Fitting a minibinder to a bacterial GAF domain

The binder covers a patch of strands and loops on a GAF domain-containing protein from an Actinomycetes bacterium. This surface mixes hydrophobic side chains with charged ones and stretches of backbone. All structures and binding outcomes here are computational estimates, and none has been measured.

Target sequence: MAGEQVERAAAALEQEQTVSGLLTTACRELVEAFDAGACVVSRVVGDLLVLLAEFSREERPAGLGHEYLISDYPLTAETIAVGEPRAVSLLDESPEPMEAALLRSFGFESLLMVCLPSGESCWGLVEIYANGKAFDEEQGAVAGEIAALTGRRLERIEAS

Starting binder, 63 residues: SKEEALERLLKFFEENPKDIYDEAIEEYEESGGDINALLVVLFKWAVKNSKEARQLFVEYALQ

This is the structural model for those sequences.
């Protein structure tokens, strides 16, 4: 199951020839693998998250993700600094307040964050949003594997 | 190039909105020349106010 999701994503990512197409495909593969509601990828630039790609099951009127400062979001900042997946849910007893407020503003209940590595520890941030469920450690590991594949393909596209 | 993308971004802000550009320059100087301090000021405005400025940030981020 997890291996099939990663293999499917790898095949799809390999077909992409542009950064924009690659990141959008990564978002789509993650949404499908987890039956999630949406996924975005942002570039990490100092304290900024610059939104590069989004895939959502339902059309949304406004952008999704952290378009503001990383330092305003403790769990997000930890994800970027450590490079390990982090999950937060409104279903938790005591979710980190800033990410919880973000979730409420977007109408989602749960968020999984992983780094997209490329030439450095955290080139970008992948954010996966869902309702009706919380993300577990296995999903974090699968998302991390897909992000790593995406980062390797990104490096090849940028080198050519 | 990153330099060319940054130049286009800064040119956008030099004329409008000049108040935000002046604030960004002040933060840059106070930080001892940290370009990220400048970009924080500009980005906060761009996200709320201008698709064109937001797109210039995307171009910069991809360099």
């Amino acid at each position: 199951m997890a291996g099939e999701q990663v293999e499917r994503a790898a095949a799809a990512l390999e077909q992409e020839q542009t950064v924009s197409g690659l990141l959008t495909t990564a978002c789509r593969e993650l949404v499908e693998a987890f039956d999630a509601g949406a996924c975005v990828v942002s570039r990490v630039v100092g304290d900024l998250l610059v939104l590069l790609a989004e895939f959502s099951r339902e059309e949304r009127p406004a952008g999704l993700g952290h378009e503001y400062l990383i330092s305003d979001y403790p769990l997000t900042a930890e994800t970027i600094a450590v490079g390990e997946p982090r999950a937060v849910s409104l279903l938790d007893e005591s979710p980190e307040p800033m990410e919880a407020a973000l979730l409420r503003s977007f109408g989602f209940e749960s968020l999984l964050m992983v780094c997209l590595p490329s030439g450095e520890s955290c080139w970008g941030l992948v954010e996966i949003y869902a309702n009706g469920k919380a993300f577990d450690e296995e999903q974090g590991a699968v998302a991390g594997e897909i992000a790593a594949l995406t980062g390797r393909r990104l490096e090849r596209i940028e080198a050519s | 190039s990153k330099e060319e993308a940054l130049e286009r971004l800064l040119k956008f802000f030099e004329e409008n909105p000049k108040d935000i550009y002046d604030e960004a320059i002040e933060e840059y100087e106070e930080s001892g020349g940290d370009i990220n301090a400048l970009l924080v000021v500009l980005f906060k405005w761009a996200v709320k106010n201008s698709k064109e400025a937001r797109q210039l940030f995307v171009e910069y981020a991809l360099q």

Initially, the binder's third helix lies against target residues L48, L49, V50, E67 and L69, while its fourth meets R43, V50, L52 and E67. Every mutation is in the binder. Each variant is compared with the parent sequence, meaning the best design so far.

Q: R54K with V58A: good idea or bad idea for binding?

A: Neither, really; predicted binding holds about steady. Lysine preserves the salt bridge that arginine makes with target E67. Alanine, like valine, only grazes target V50, L51 and L52, so little appears to be lost. The parent sequence stays.

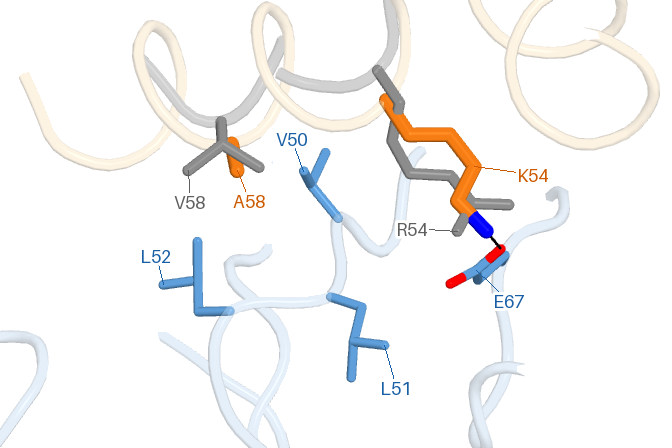
R54K and V58A beside target V50, L51, L52 and E67, with old side chains gray, new ones orange and target residues blue. Each close-up shows one of several predicted models, with close polar atoms joined by dashes; the text counts only contacts that most of the models share.

Q: How would A61I with L62S change engagement with the target?

A: Predicted engagement weakens sharply, and the binder has no reliable placement. In the parent, A61 rests on target R43 and V50 and hydrogen-bonds to R43 through backbone, while L62 meets target L52. Isoleucine may crowd the first site and serine may underfill the second, but their effects cannot be separated.

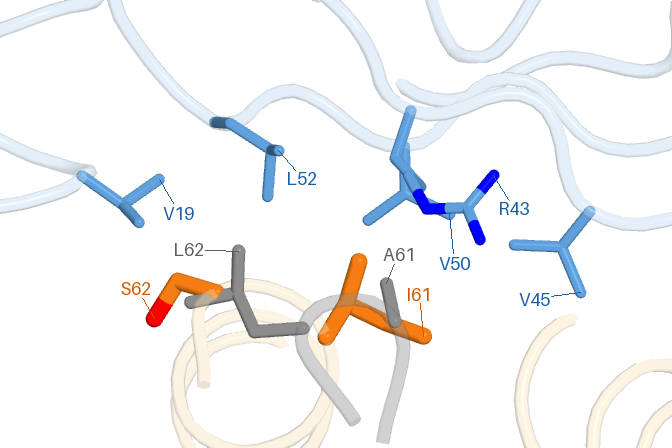
A61I and L62S near target V19, R43, V50 and L52.

Q: What happens to binding when the binder carries V40L and K48F?

A: Predicted binding deteriorates greatly, leaving the complex uncertain. Binder V40 sits against target L48 and L69, whereas binder K48 has no lasting contact in this parent. Either a reshaped hydrophobic contact or the lost charge could be responsible.

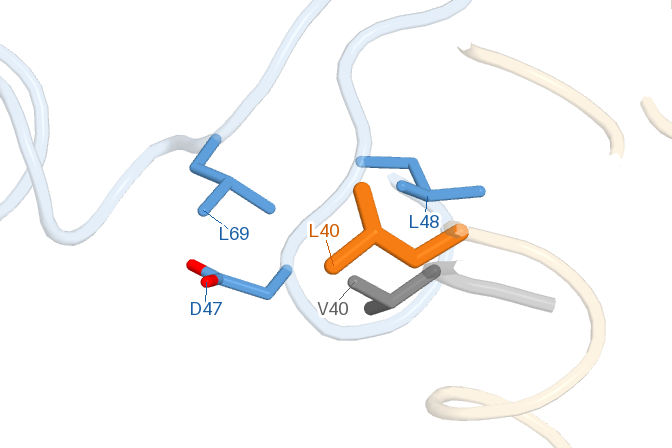
V40L near target D47, L48 and L69.

Q: Is I35V affinity-enhancing, affinity-reducing or affinity-neutral?

A: Roughly neutral, as modelled. Neither side chain at this third-helix position keeps in touch with the target, so trimming a carbon probably matters little. The mutation is not kept.

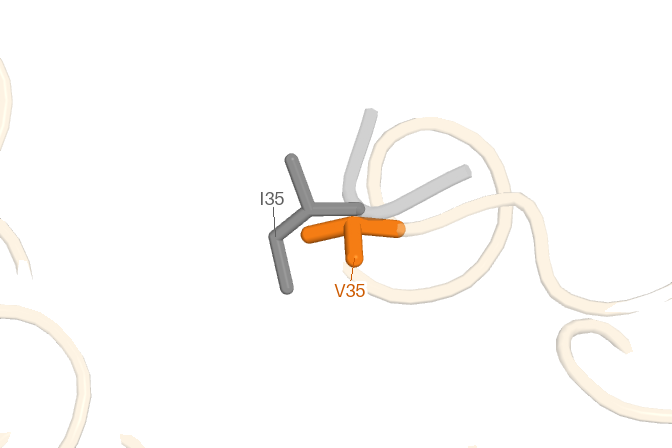
I35V, with no target residue close enough to draw.

Q: V40I with R54Q: good idea or bad idea?

A: Good idea; predicted affinity rises. Isoleucine brings a larger hydrophobic side chain to the same target leucines, L48 and L69, while glutamine gives up the salt bridge to target E67. Elsewhere, binder V47 gains contact with target H66, binder K48 with target E67, and binder V58 with target L52. The helices may settle more snugly, though neither mutation can claim sole credit. Both enter the parent sequence.

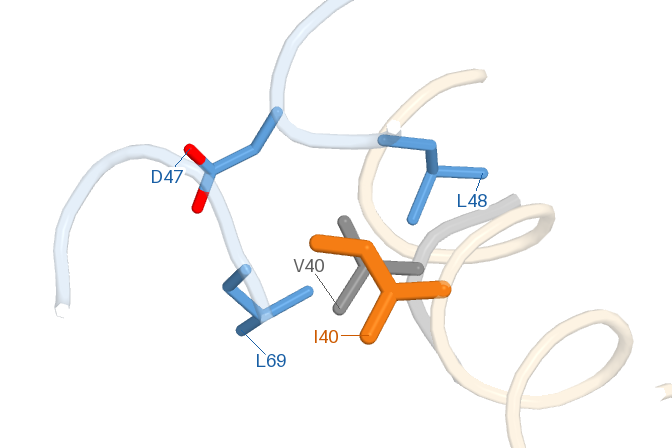
V40I beside target D47, L48 and L69.

Q: How would A61W change engagement?

A: It severely weakens predicted engagement, and no dependable pose emerges. Alanine lets the fourth helix approach target R43 and V50 closely. Tryptophan's double ring probably cannot fit, which agrees with the earlier variant carrying isoleucine here.

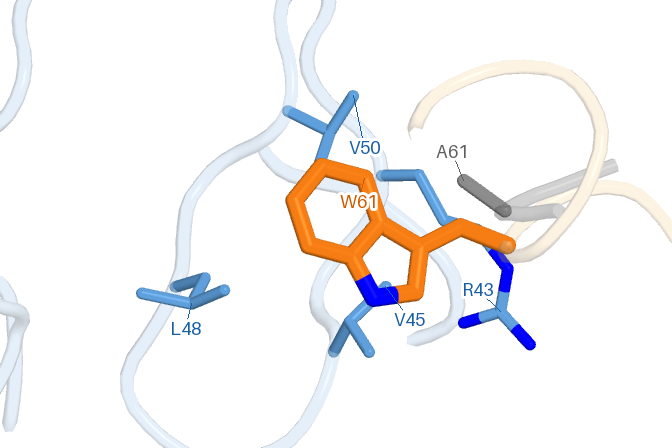
A61W laid onto the parent's pose, near target R43, V45, L48 and V50.

Q: What happens to binding with K48F alone?

A: Predicted binding deteriorates markedly. Phenylalanine still touches target E67, as lysine does, but binder F43 loses its contact with that glutamate. An uncharged ring is probably a poor partner for the acidic side chain. This mutation may also account for the earlier V40L and K48F result.

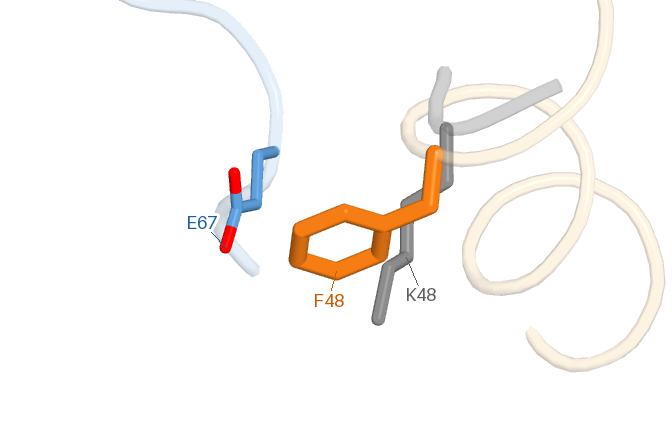
K48F beside target E67.

Q: Which affinity category fits N36T?

A: Strongly affinity-reducing in the prediction, with no settled binding position. Binder N36, in the third helix, merely brushes target G46, so its contacts explain little. Threonine's short, branched side chain may suit the helix or the neighbouring target loop poorly.

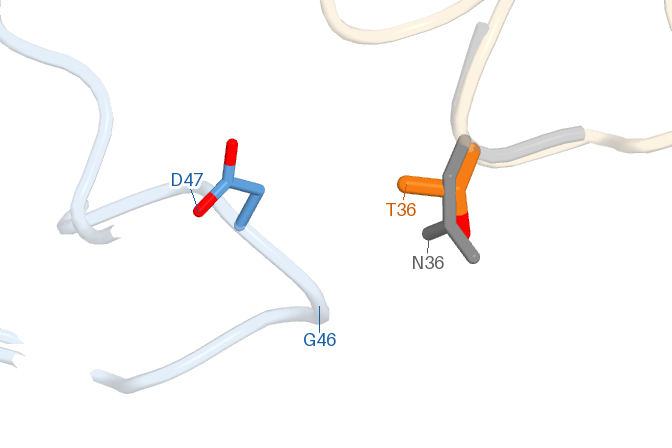
N36T near target G46 and D47.

Q: L62Q: good idea or bad idea?

A: Bad idea; predicted binding drops steeply and the pose becomes uncertain. Binder L62 now nestles against target L52 and W123. A polar amide is probably a poor substitute among these hydrophobic neighbours, as serine may have been earlier.

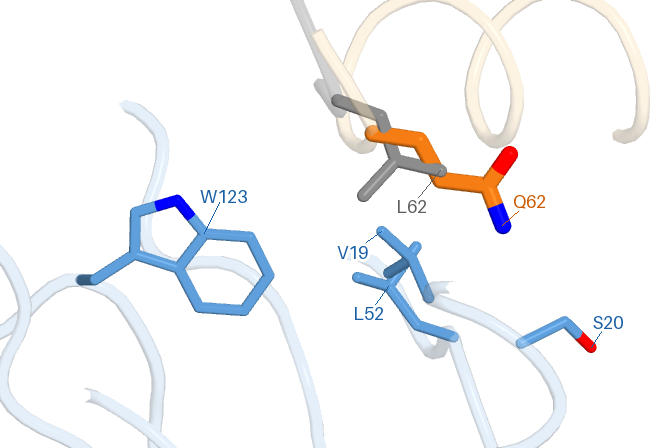
L62Q near target V19, L52 and W123.

Q: How would P17R change engagement?

A: It strengthens predicted engagement. Neither proline nor arginine at this binder loop position makes a stable target contact, so direct interactions do not explain the gain. Altered loop flexibility or overall charge might contribute. R17 joins the parent sequence.

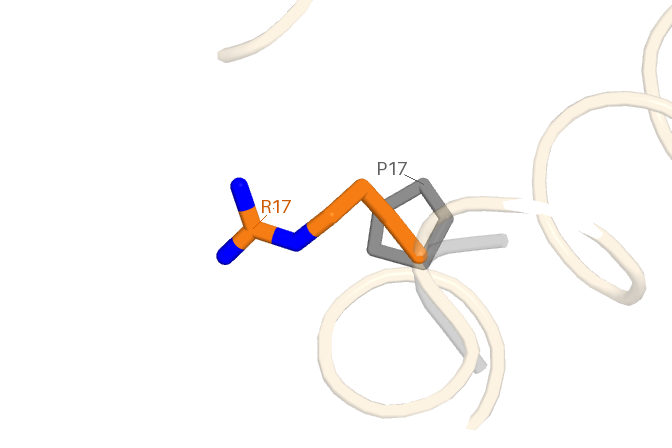
P17R, with no target residue within drawing range.

Q: What happens when the binder carries N36K and K48L?

A: Binding is expected to deteriorate badly, with no trustworthy pose. In the current parent, binder K48 forms a salt bridge with target E67, which leucine cannot make. Lysine also replaces the asparagine that skims target G46, so the lost charge pair is only one possible cause.

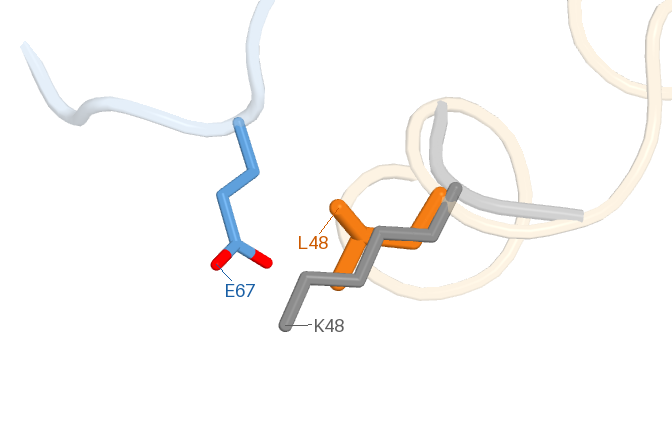
K48L laid onto the parent's pose, beside target E67.

Q: Where does I40A with K48M fall: enhancing, reducing or neutral?

A: Predicted affinity is greatly reduced. Alanine still meets target L69, but offers less hydrophobic surface than isoleucine. Methionine loses both the salt bridge and the packing that lysine has with target E67. A new contact between binder F57 and target L48 apparently cannot compensate.

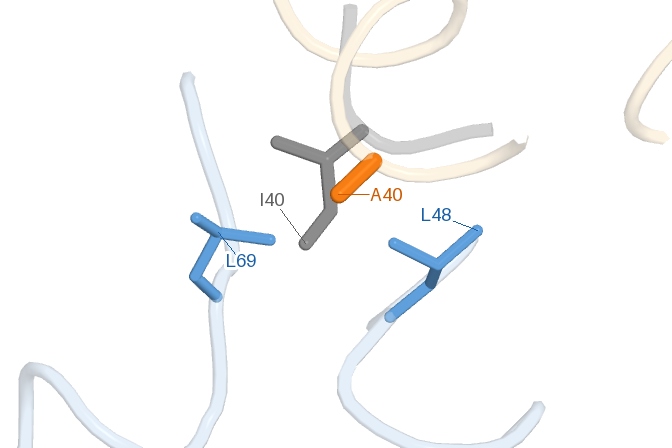
I40A beside target L48 and L69.

Q: N36T with L62A: good idea or bad idea?

A: Bad idea; computed binding falls heavily, and the binder's placement is unresolved. Alanine probably leaves a gap where leucine meets target L52 and W123. However, N36T, near target G46, already causes a large predicted loss alone, so the cost of L62A is unknown.

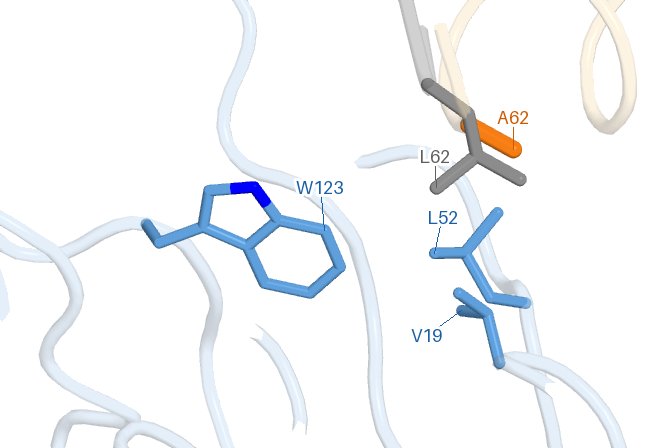
L62A near target V19, L52 and W123.

Q: How would V47T change engagement?

A: It weakens predicted engagement. Binder V47 lies against target H66 and E67. Threonine retains only the E67 contact, and binder F43 loses touch with that glutamate. Since threonine resembles valine in shape, swapping a methyl for a hydroxyl likely causes the loss.

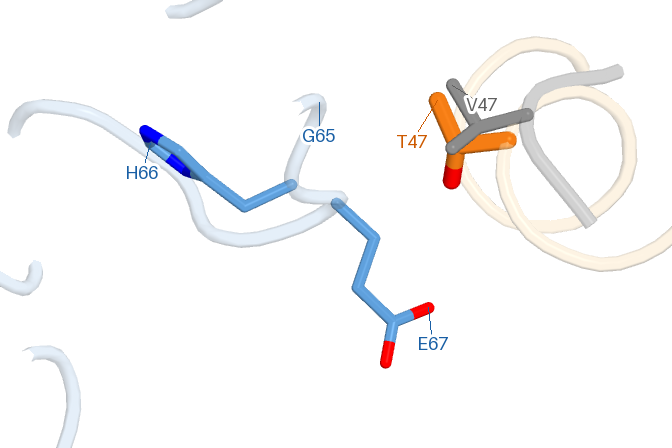
V47T beside target G65, H66 and E67.

Q: What happens to binding with K44Q?

A: Predicted binding deteriorates substantially. Binder K44 leans on target L69, whereas glutamine only brushes L69 and E67. Lysine's long hydrocarbon stem probably covers the leucine better, and its charge may suit the nearby glutamate.

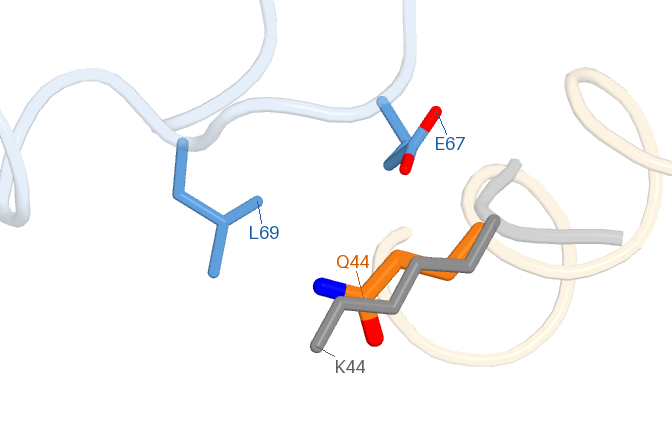
K44Q beside target E67 and L69.

Q: How should N36Q be categorised?

A: Affinity-enhancing, by prediction. Where asparagine only skims target G46, glutamine sits against it and hydrogen-bonds to the backbone of target V45 and D47. One extra methylene seems to bring the amide within reach of this turn, a reach that threonine also lacks. Q36 is carried into the parent sequence.

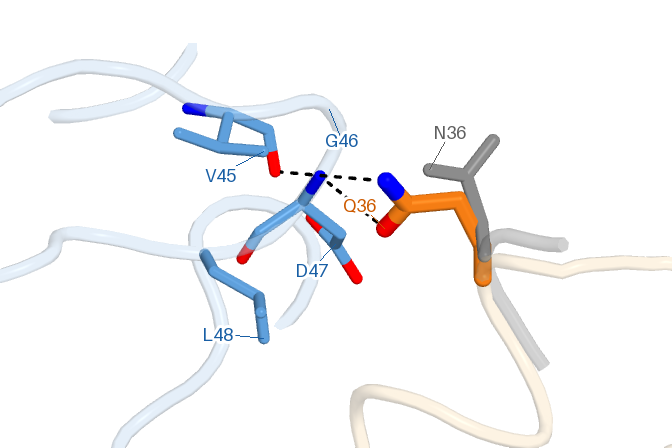
N36Q beside target V45, G46, D47 and L48.

Q: K44N: good idea or bad idea?

A: Bad idea; modelled binding drops. Binder K44 now contacts target E67 and L69, but asparagine scarcely reaches L69, and the salt bridge from binder K48 to E67 disappears. As with glutamine, a shorter, neutral side chain seems to serve less well.

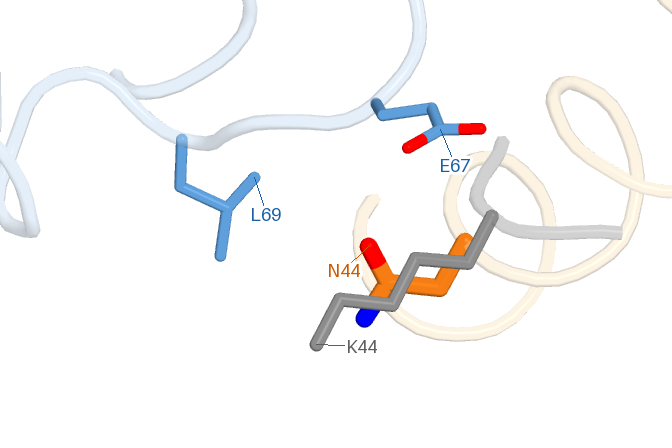
K44N beside target E67 and L69.

Q: How would Q36R with K48S change engagement?

A: Predicted engagement weakens drastically, with no convincing pose. Arginine replaces the amide that bonds to the backbone of target V45 and D47, and serine removes the charge paired with target E67. Either loss could be responsible.

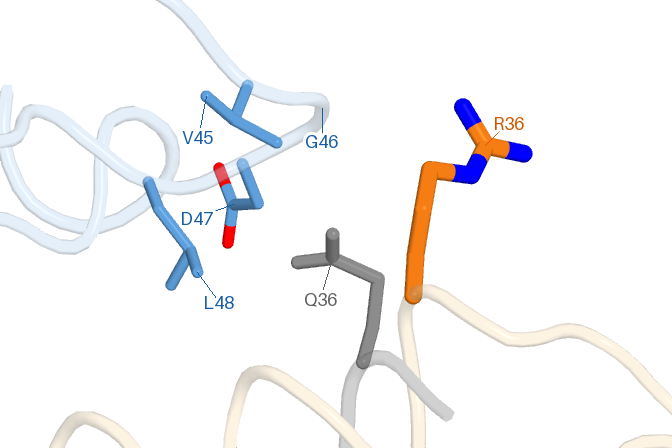
Q36R near target V45, G46, D47 and L48.

Q: What happens to binding with A5G?

A: Predicted binding stays about level. Glycine can loosen a helix, but neither residue at this first-helix position holds a target contact, which may explain the tolerance. The parent sequence is unchanged.

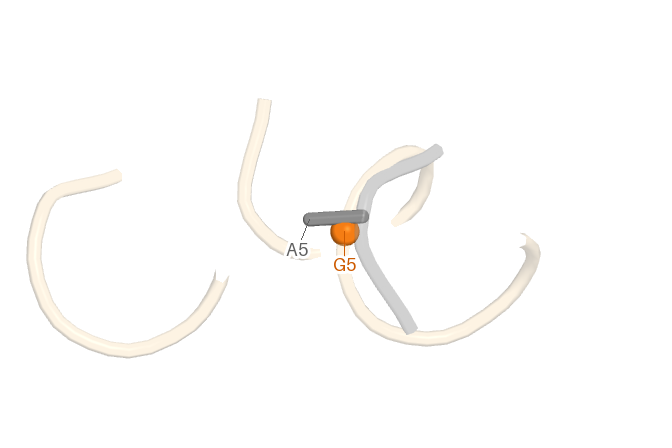
A5G, with no target residue near enough to show.

The best design overall carries P17R, N36Q, V40I and R54Q. It is predicted to bind far better than the starting design, with a confidently modelled interface.

Final binder: SKEEALERLLKFFEENRKDIYDEAIEEYEESGGDIQALLIVLFKWAVKNSKEAQQLFVEYALQ

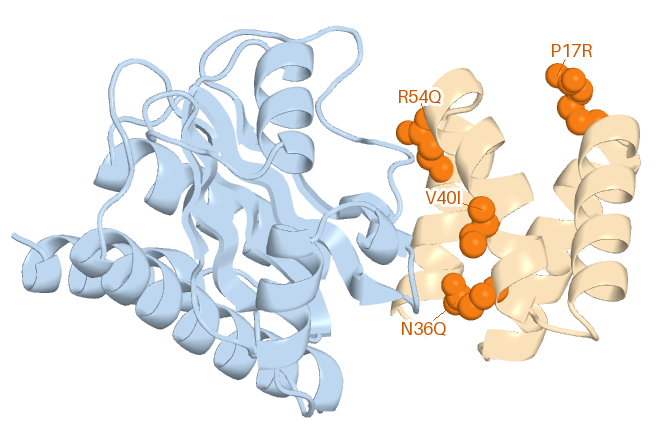
The whole final complex, with the target pale blue, the binder pale orange and side chains that differ from the start as orange spheres.

The predictions favor a hydrophobic core with well-placed polar groups around it. In the third helix, binder I40 covers target L69, binder F43 spans target L48, V50 and E67, and nonpolar binder V47 meets target H66 and E67. In the fourth, binder F57 and V58 lie on target V50 and L52. Binder position 61 seems to need a small residue such as alanine against target R43 and V50, and position 62 a hydrophobic one such as leucine against target V19, L52 and W123.

Around that core, the predictions favor glutamine at binder position 36 for the backbone of target V45 and D47, and lysines at 44 and 48, the first lying on target L69 and E67 and the second pairing with E67. Arginine at 17 is favored for unclear reasons, while the original salt bridge from position 54 appears dispensable. They argue against bulk at 61, polar substitutions at 47 or 62, threonine at 36, and neutral replacements for either lysine.